# Interface substitutions in a minibinder against a sugar N-acetyltransferase

The target is UDP-4-amino-4,6-dideoxy-N-acetyl-beta-L-altrosamine N-acetyltransferase from Synergistota: MNRKVIFKDLTEVPALAPLILKWRNSPEVRAQMLRQHLISEEEHARWLETVSKAGASTFVRVAFWGDRPFGVVNLSDVDRAFSCALWGLYIGEPDLRGRGLGKALLAHLLFWGFEELSLYRLYASVLEKNTAAQVLYGKAGFRDEGVWKGHVLTERGRQDLLWVGMTAPEWPRYREKAKNWLL

The starting design is a 90-residue minibinder: SFFSFFSGGGLTPEERARRRRLLRNILKDIYTPENRASLVKILAERGIELPPDATFEEAIRIVEENLDSMDDDDVFDVMEALAGLANLNQ

Structure prediction before any mutation:
């Protein structure tokens, strides 16, 4: 990375909420999501309320490249009793895909979950057809944990849903690689 | 372990099947006349020779055979480069 990537909690940048809706409704982002329907303004407003309330179990950070917001990382279903979270990420700005910025998003997420929050386990799902994400997650050290056959219904038919995970004892092995992705 | 999913030999049958499926999904998007030069270049830079008349199925077999002899870093490099081509070309 030649330019610094920084992260702000969505609650610190509420003016970006319309941009997040625009990103989520773009064809490229929708194609990689579990739920691919167009999101209404009402549905988006309910989601924003969920992430802003006291005791929320979903946390959203917006990634900036310089002054430009470009993507999202999130931790969801954060469970303090089991010390785990589901995670997600995407690049919303089309011209910034394919430039290595996905690595910066994933690296931040790993430090956020394992080091800021001291979680024991991070896990996610990925569509069978989302090959770029599968490769990225593998490079970061995520293990395959299962397949839900035909689980996702898309406009192009059913896709398998793949599951990946990493635990805190595994994280140190990949930490230096992830740190280099942020710098 | 997940490391063996992307690394060369020593994979379980299930891990090998998953790697083949991932490779097939990547290649089907880029195994086209317009991508041929880029695909051949990416593979050749990584020590993988793709015959000019290779079919799609032959290309999968050739890439897999070469991945079996590579260390983890080289396997990840190949897979990342191929997935990157899929994302750049329509």
């Amino acid at each position: 990375m030649n330019r610094k990537v920084i992260f702000k909690d969505l609650t610190e940048v509420p003016a970006l909420a319309p941009l997040i809706l625009k990103w989520r409704n773009s064809p490229e982002v929708r194609a990689q999501m579990l739920r691919q329907h167009l999101i209404s303004e009402e549905e988006h407003a309910r989601w924003l309320e969920t992430v802003s309330k006291a005791g929320a179990s979903t946390f959203v950070r917006v990634a900036f490249w310089g002054d430009r917001p470009f993507g999202v990382v999130n931790l969801s279903d954060v469970d303090r009793a089991f010390s785990c979270a589901l995670w997600g990420l995407y690049i919303g700005e089309p011209d910034l895909r394919g430039r290595g910025l996905g690595k910066a998003l994933l690296a931040h997420l790993l430090f956020w979950g394992f080091e800021e929050l001291s979680l024991y386990r991070l896990y996610a799902s990925v569509l069978e057809k989302n090959t770029a994400a599968q490769v990225l997650y593998g490079k970061a050290g995520f293990r395959d944990e299962g397949v839900w056959k035909g689980h996702v219904l898309t406009e192009r038919g059913r896709q398998d849903l793949l599951w990946v995970g990493m635990t805190a004892p595994e994280w140190p092995r990949y930490r230096e690689k992830a740190k280099n992705w942020l710098l | 372990s997940f490391f063996s999913f992307f690394s060369g030999g020593g994979l379980t049958p299930e891990e090998r099947a998953r790697r083949r499926r991932l490779l097939r999904n990547i290649l089907k998007d880029i195994y086209t006349p317009e991508n041929r030069a880029s695909l051949v270049k990416i593979l050749a830079e990584r020590g993988i020779e793709l015959p000019p008349d290779a079919t799609f199925e032959e290309a999968i077999r050739i890439v897999e055979e070469n991945l079996d002899s590579m260390d983890d870093d080289d396997v990840f490099d190949v897979m990342e480069a191929l997935a990157g081509l899929a994302n750049l070309n329509q």

The site is a helical patch of the target (T131, Q134, V135, G138) bordered by charged residues. From binder helix 2, L22 and I26 rest against the patch, while R18 pairs with target D144. From helix 5, F76 covers target G138 and K139, M79 meets V135, and E80 pairs with K103 and K139.

All structures and effects are obtained by computation, not by experiment. Each mutant is built on and compared with the best design so far, called the reference. Substitutions always refer to the binder.

## 1. F6L + L22S

With F6L + L22S, predicted binding comes out weaker than for the reference, and the mutant cannot be placed reliably. F6, in helix 1, has no steady target contact, whereas L22 lies against target T131 and Q134. Small, polar serine probably gives up that packing, although the two substitutions are not separated.

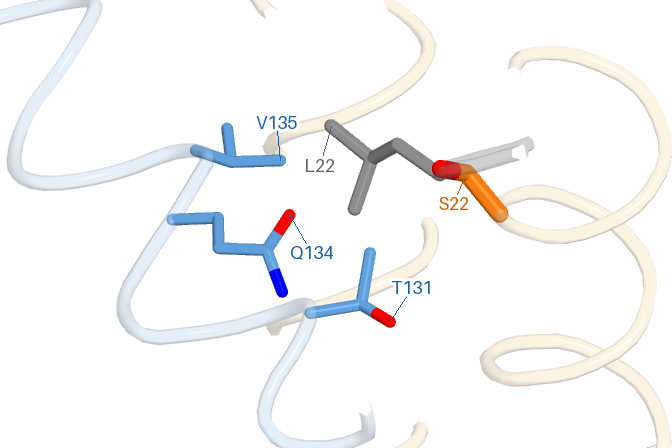
L22S beside target T131, Q134 and V135, with the old side chain gray, the new one orange and target residues blue. Here and below, any dashes link polar atoms that lie close in one sampled model; the text goes by what most predictions agree on, which may be fewer bonds.

## 2. I60V + F76W

Against the target, the I60V + F76W form is predicted to perform better and becomes the reference. Position 60, in helix 4, makes no lasting target contact with either side chain. The larger ring of W76 keeps target G138 and K139 and also reaches V135. The pose shifts, pairing binder E15 with target R173 and binder R21 with target D144. Broader ring packing is a plausible cause, but this pair alone cannot establish it.

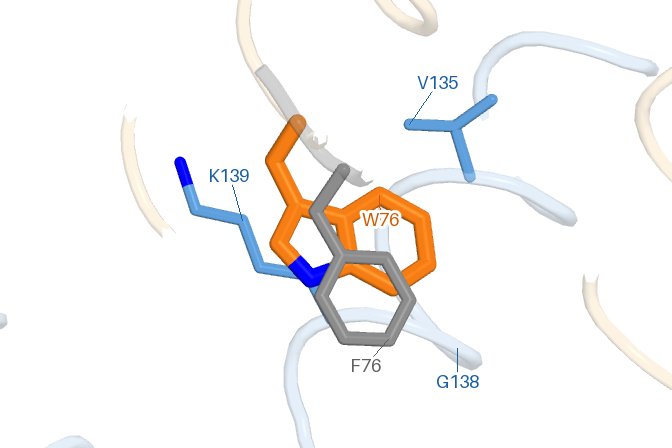
F76W with target V135, G138 and K139.

## 3. E80A

Variant E80A has a computed affinity similar to that of the reference, which is retained. Alanine gives up the salt bridge to target K139 and only grazes V135. That bridge appears to add little net benefit in this pose.

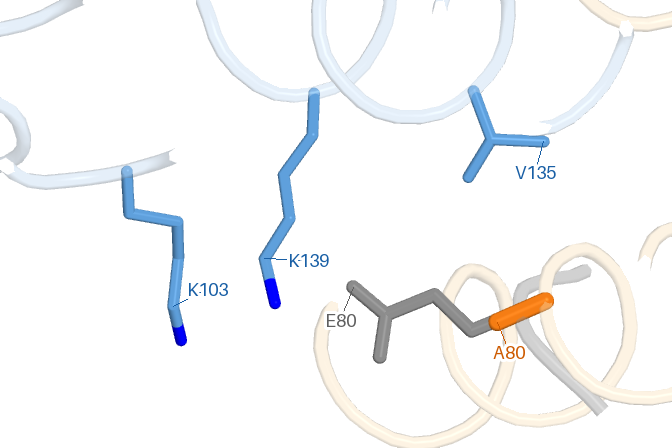
E80A with target K103, V135 and K139.

## 4. I26A

With I26A, modelled binding is about equal to that of the reference, and I26 stays. Packing against target T131 dwindles to a light touch. Elsewhere, several salt bridges rearrange and binder R21 gains a hydrogen bond to target Q134, which may offset the loss.

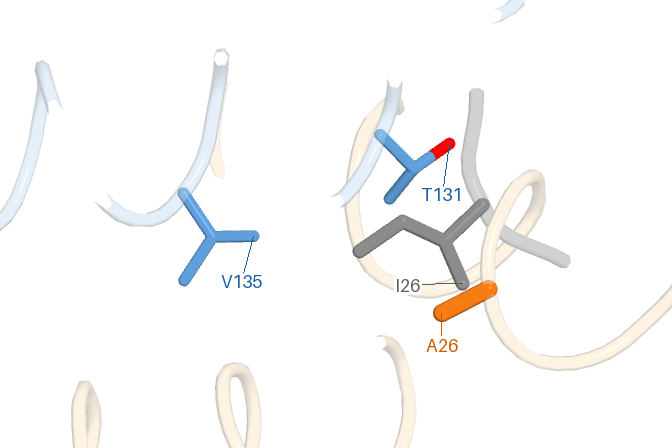
I26A with target T131 and V135.

## 5. W76L

The W76L form is predicted to perform far worse than the reference. Tryptophan spans target V135, G138 and K139, while the leucine mutant has no dependable pose. Glycine leaves a shallow surface on a helix that suits a flat ring, so hydrophobicity alone is probably insufficient here.

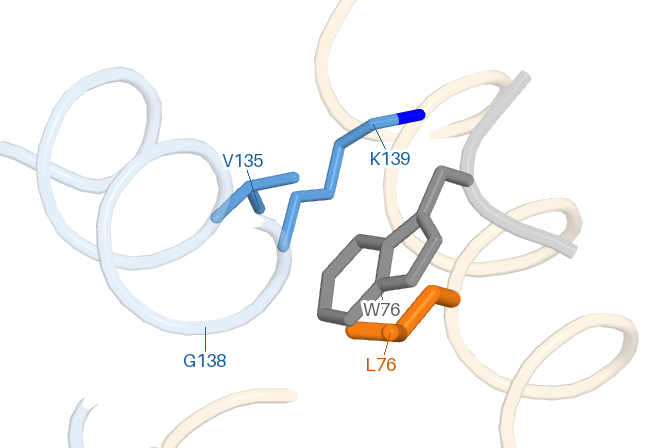
W76L with target V135, G138 and K139.

## 6. T12Y + W76N

Variant T12Y + W76N has a far lower predicted affinity than the reference, and its placement is uncertain. Loop residue T12 has no steady contact to lose. Replacing the broad ring over target V135, G138 and K139 with a small amide is the likelier cause, in line with W76L.

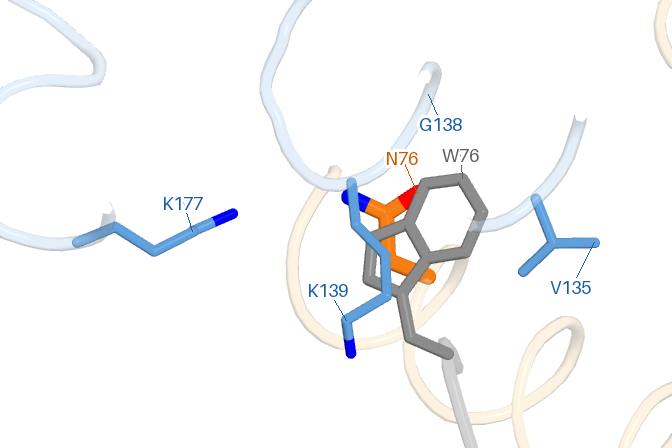
W76N with target V135, G138, K139 and K177.

## 7. N87E

With N87E, computed binding comes out stronger, and this mutant becomes the reference. N87, in helix 5, has no stable target contact, and glutamate only brushes target G98 and A132, which hardly explains the gain. A shift in pose may contribute: binder E15 switches from target R173 to R143, binder L22 moves from target V135 to T131, and binder D73 pairs with target K177.

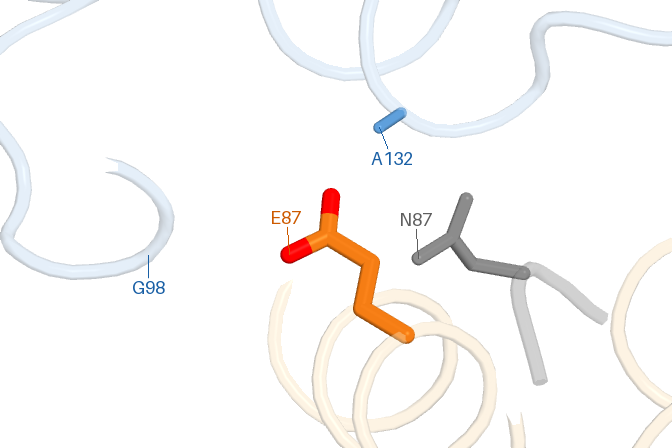
N87E with target G98 and A132.

## 8. E15W + W76Y

Against the target, the E15W + W76Y form is expected to perform far worse than the reference. In helix 2, W15 loses the salt bridge to target R143 and merely skims R143 and D144. Y76 keeps target G138 and K139 but misses V135. Either loss could contribute.

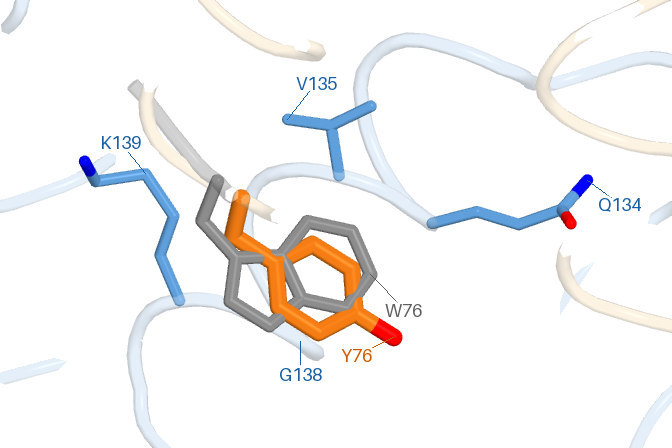
W76Y with target Q134, V135, G138 and K139.

## 9. L11Y + E80R

Variant L11Y + E80R has a far lower modelled affinity than the reference. Loop position 11 trades a marginal contact with target R143 for one with R173. In the reference, E80 bridges target K103 and K139, whereas arginine loses both bridges and puts positive charge near K103. The pose also shifts. Charge reversal is the likely cause, though it is not isolated.

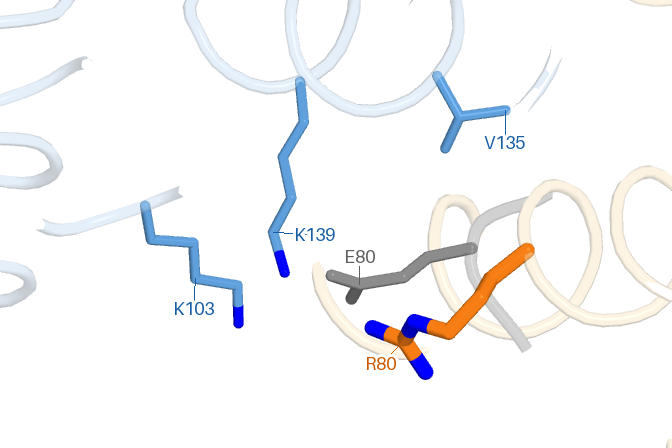
E80R with target K103, V135 and K139.

## 10. D77S

With D77S, predicted binding is weaker than for the reference. D77, in helix 5, forms a salt bridge with target K139, while neutral serine finds no steady partner. The binder moves, and its E15, L22 and D73 lose their contacts with target R143, T131 and K177, respectively. The aspartate may therefore help hold the overall pose.

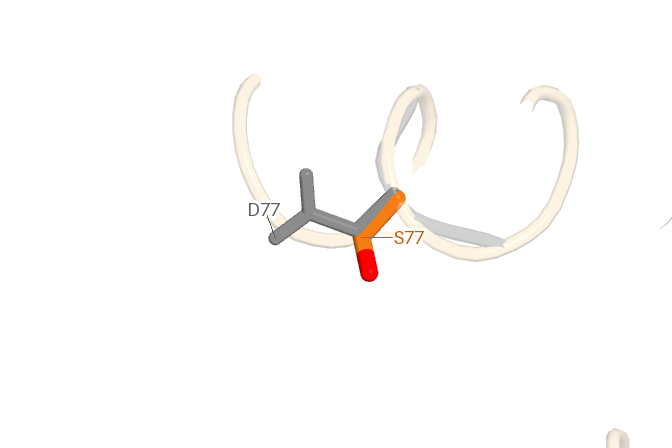
D77S, with the old binder overlaid on the new pose and no target residue near enough to draw.

## 11. E15K

The E15K form is computed to perform on a par with the reference and is not kept. Lysine loses the salt bridge to target R143 and makes only slight contact with D144, while binder E80 gains packing against target V135. Tolerance of a reversed charge suggests that the E15 bridge is dispensable.

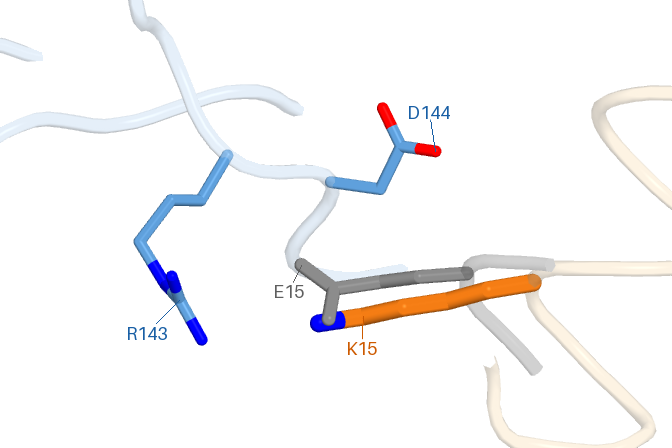
E15K with target R143 and D144.

## 12. E15Q + E80A

Variant E15Q + E80A has a lower predicted affinity than the reference. Q15 exchanges the bridge to target R143 for packing against D144 and a hydrogen bond to its backbone. A80 still touches target K139 but cannot pair with it or with K103, and binder D77 also loses its bridge to K139. E80A alone is neutral in the earlier pose, so the acid may matter more now that it engages both lysines, although an effect of E15Q cannot be excluded.

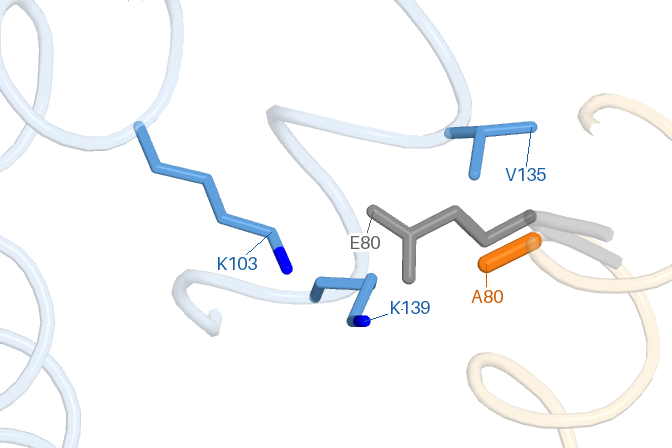
E80A with target K103, V135 and K139.

## 13. W76F

With W76F, modelled binding comes out far weaker than for the reference. Phenylalanine covers target G138 and K139 but falls short of V135. The pose shifts, and binder E15 and D77 lose their salt bridges. This reversion isolates position 76 and supports tryptophan as the source of the gain in mutant 2. It also suggests that tyrosine's failure to reach V135 matters in mutant 8.

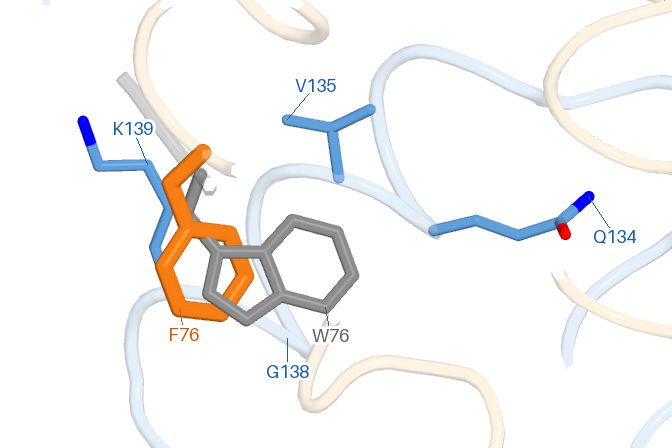
W76F with target Q134, V135, G138 and K139.

## 14. A83V

Against the target, the A83V form is predicted to perform better and becomes the reference. Alanine, in helix 5, scarcely reaches target V135, whereas valine sits against both A132 and V135. Binder W76 also gains a hydrogen bond to the backbone of target G138. The added methyl groups probably fill a small nonpolar gap.

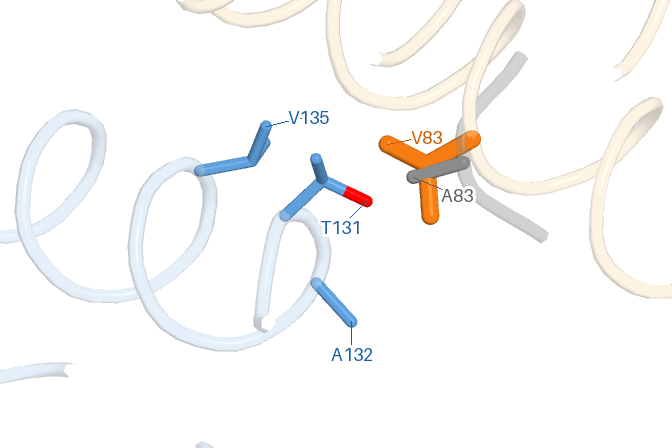
A83V with target T131, A132 and V135.

## 15. L11H + I26P

Variant L11H + I26P has a far lower computed affinity than the reference. H11 loses a faint contact with target R143, and P26 no longer meets target T131. Binder L22 also leaves T131, and binder R21 switches from target D160 to D144. Because alanine is tolerated at position 26 in an earlier reference, distortion of helix 2 by proline is a likelier cause than lost side-chain bulk, though L11H may contribute.

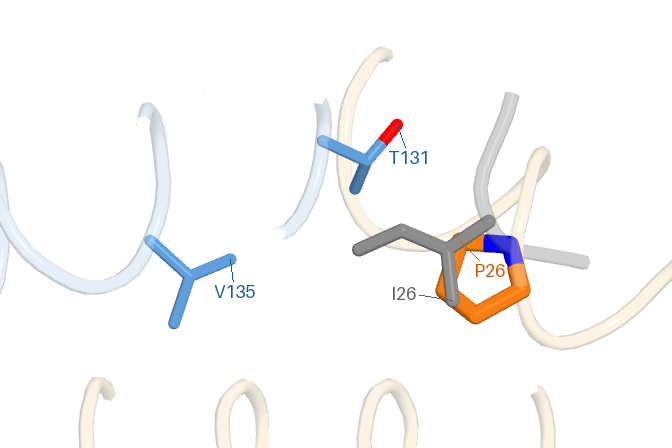
I26P with target T131 and V135.

## Final design and what the target favors

The best design is mutant 14, which carries I60V + F76W + A83V + N87E and is predicted to bind far better than the starting design: SFFSFFSGGGLTPEERARRRRLLRNILKDIYTPENRASLVKILAERGIELPPDATFEEAVRIVEENLDSMDDDDVWDVMEALVGLAELNQ

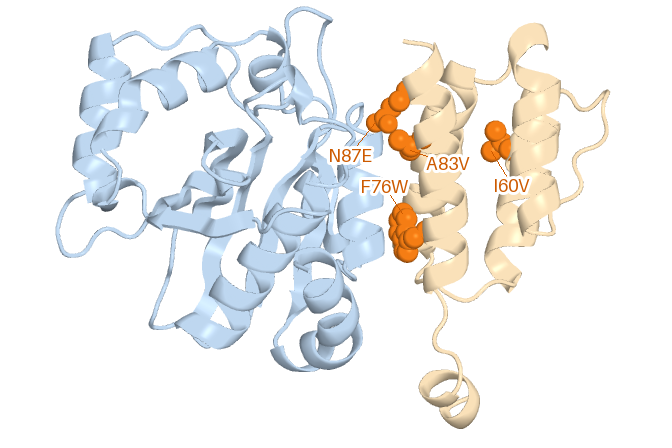
The final complex, with the target pale blue, the binder pale orange and side chains that differ from the start as orange spheres.

The predictions favor an interface centred on binder helix 5. Tryptophan at position 76 spans target V135, G138 and K139, and valine at 83 fits against A132 and V135, with M79 alongside. Acidic side chains at binder positions 77 and 80 suit target K139 and, for position 80, K103. Glutamate is favored over asparagine at 87, for reasons the contacts leave unclear, while V60 has no demonstrated role.

Binder helix 2 supplies the other side of the interface. L22 against target T131 and Q134 appears worth keeping. R18 and R21 pair with the target's acidic D144, E128 and D160, though neither arginine is tested by substitution. Positions 15 and 26 tolerate lysine and alanine, respectively.

The predictions disfavor smaller side chains at 76, even aromatic ones, and loss of the acid at 77. On the less direct evidence of paired substitutions, they also argue against positive charge at 80, a small polar residue at 22 and proline within helix 2.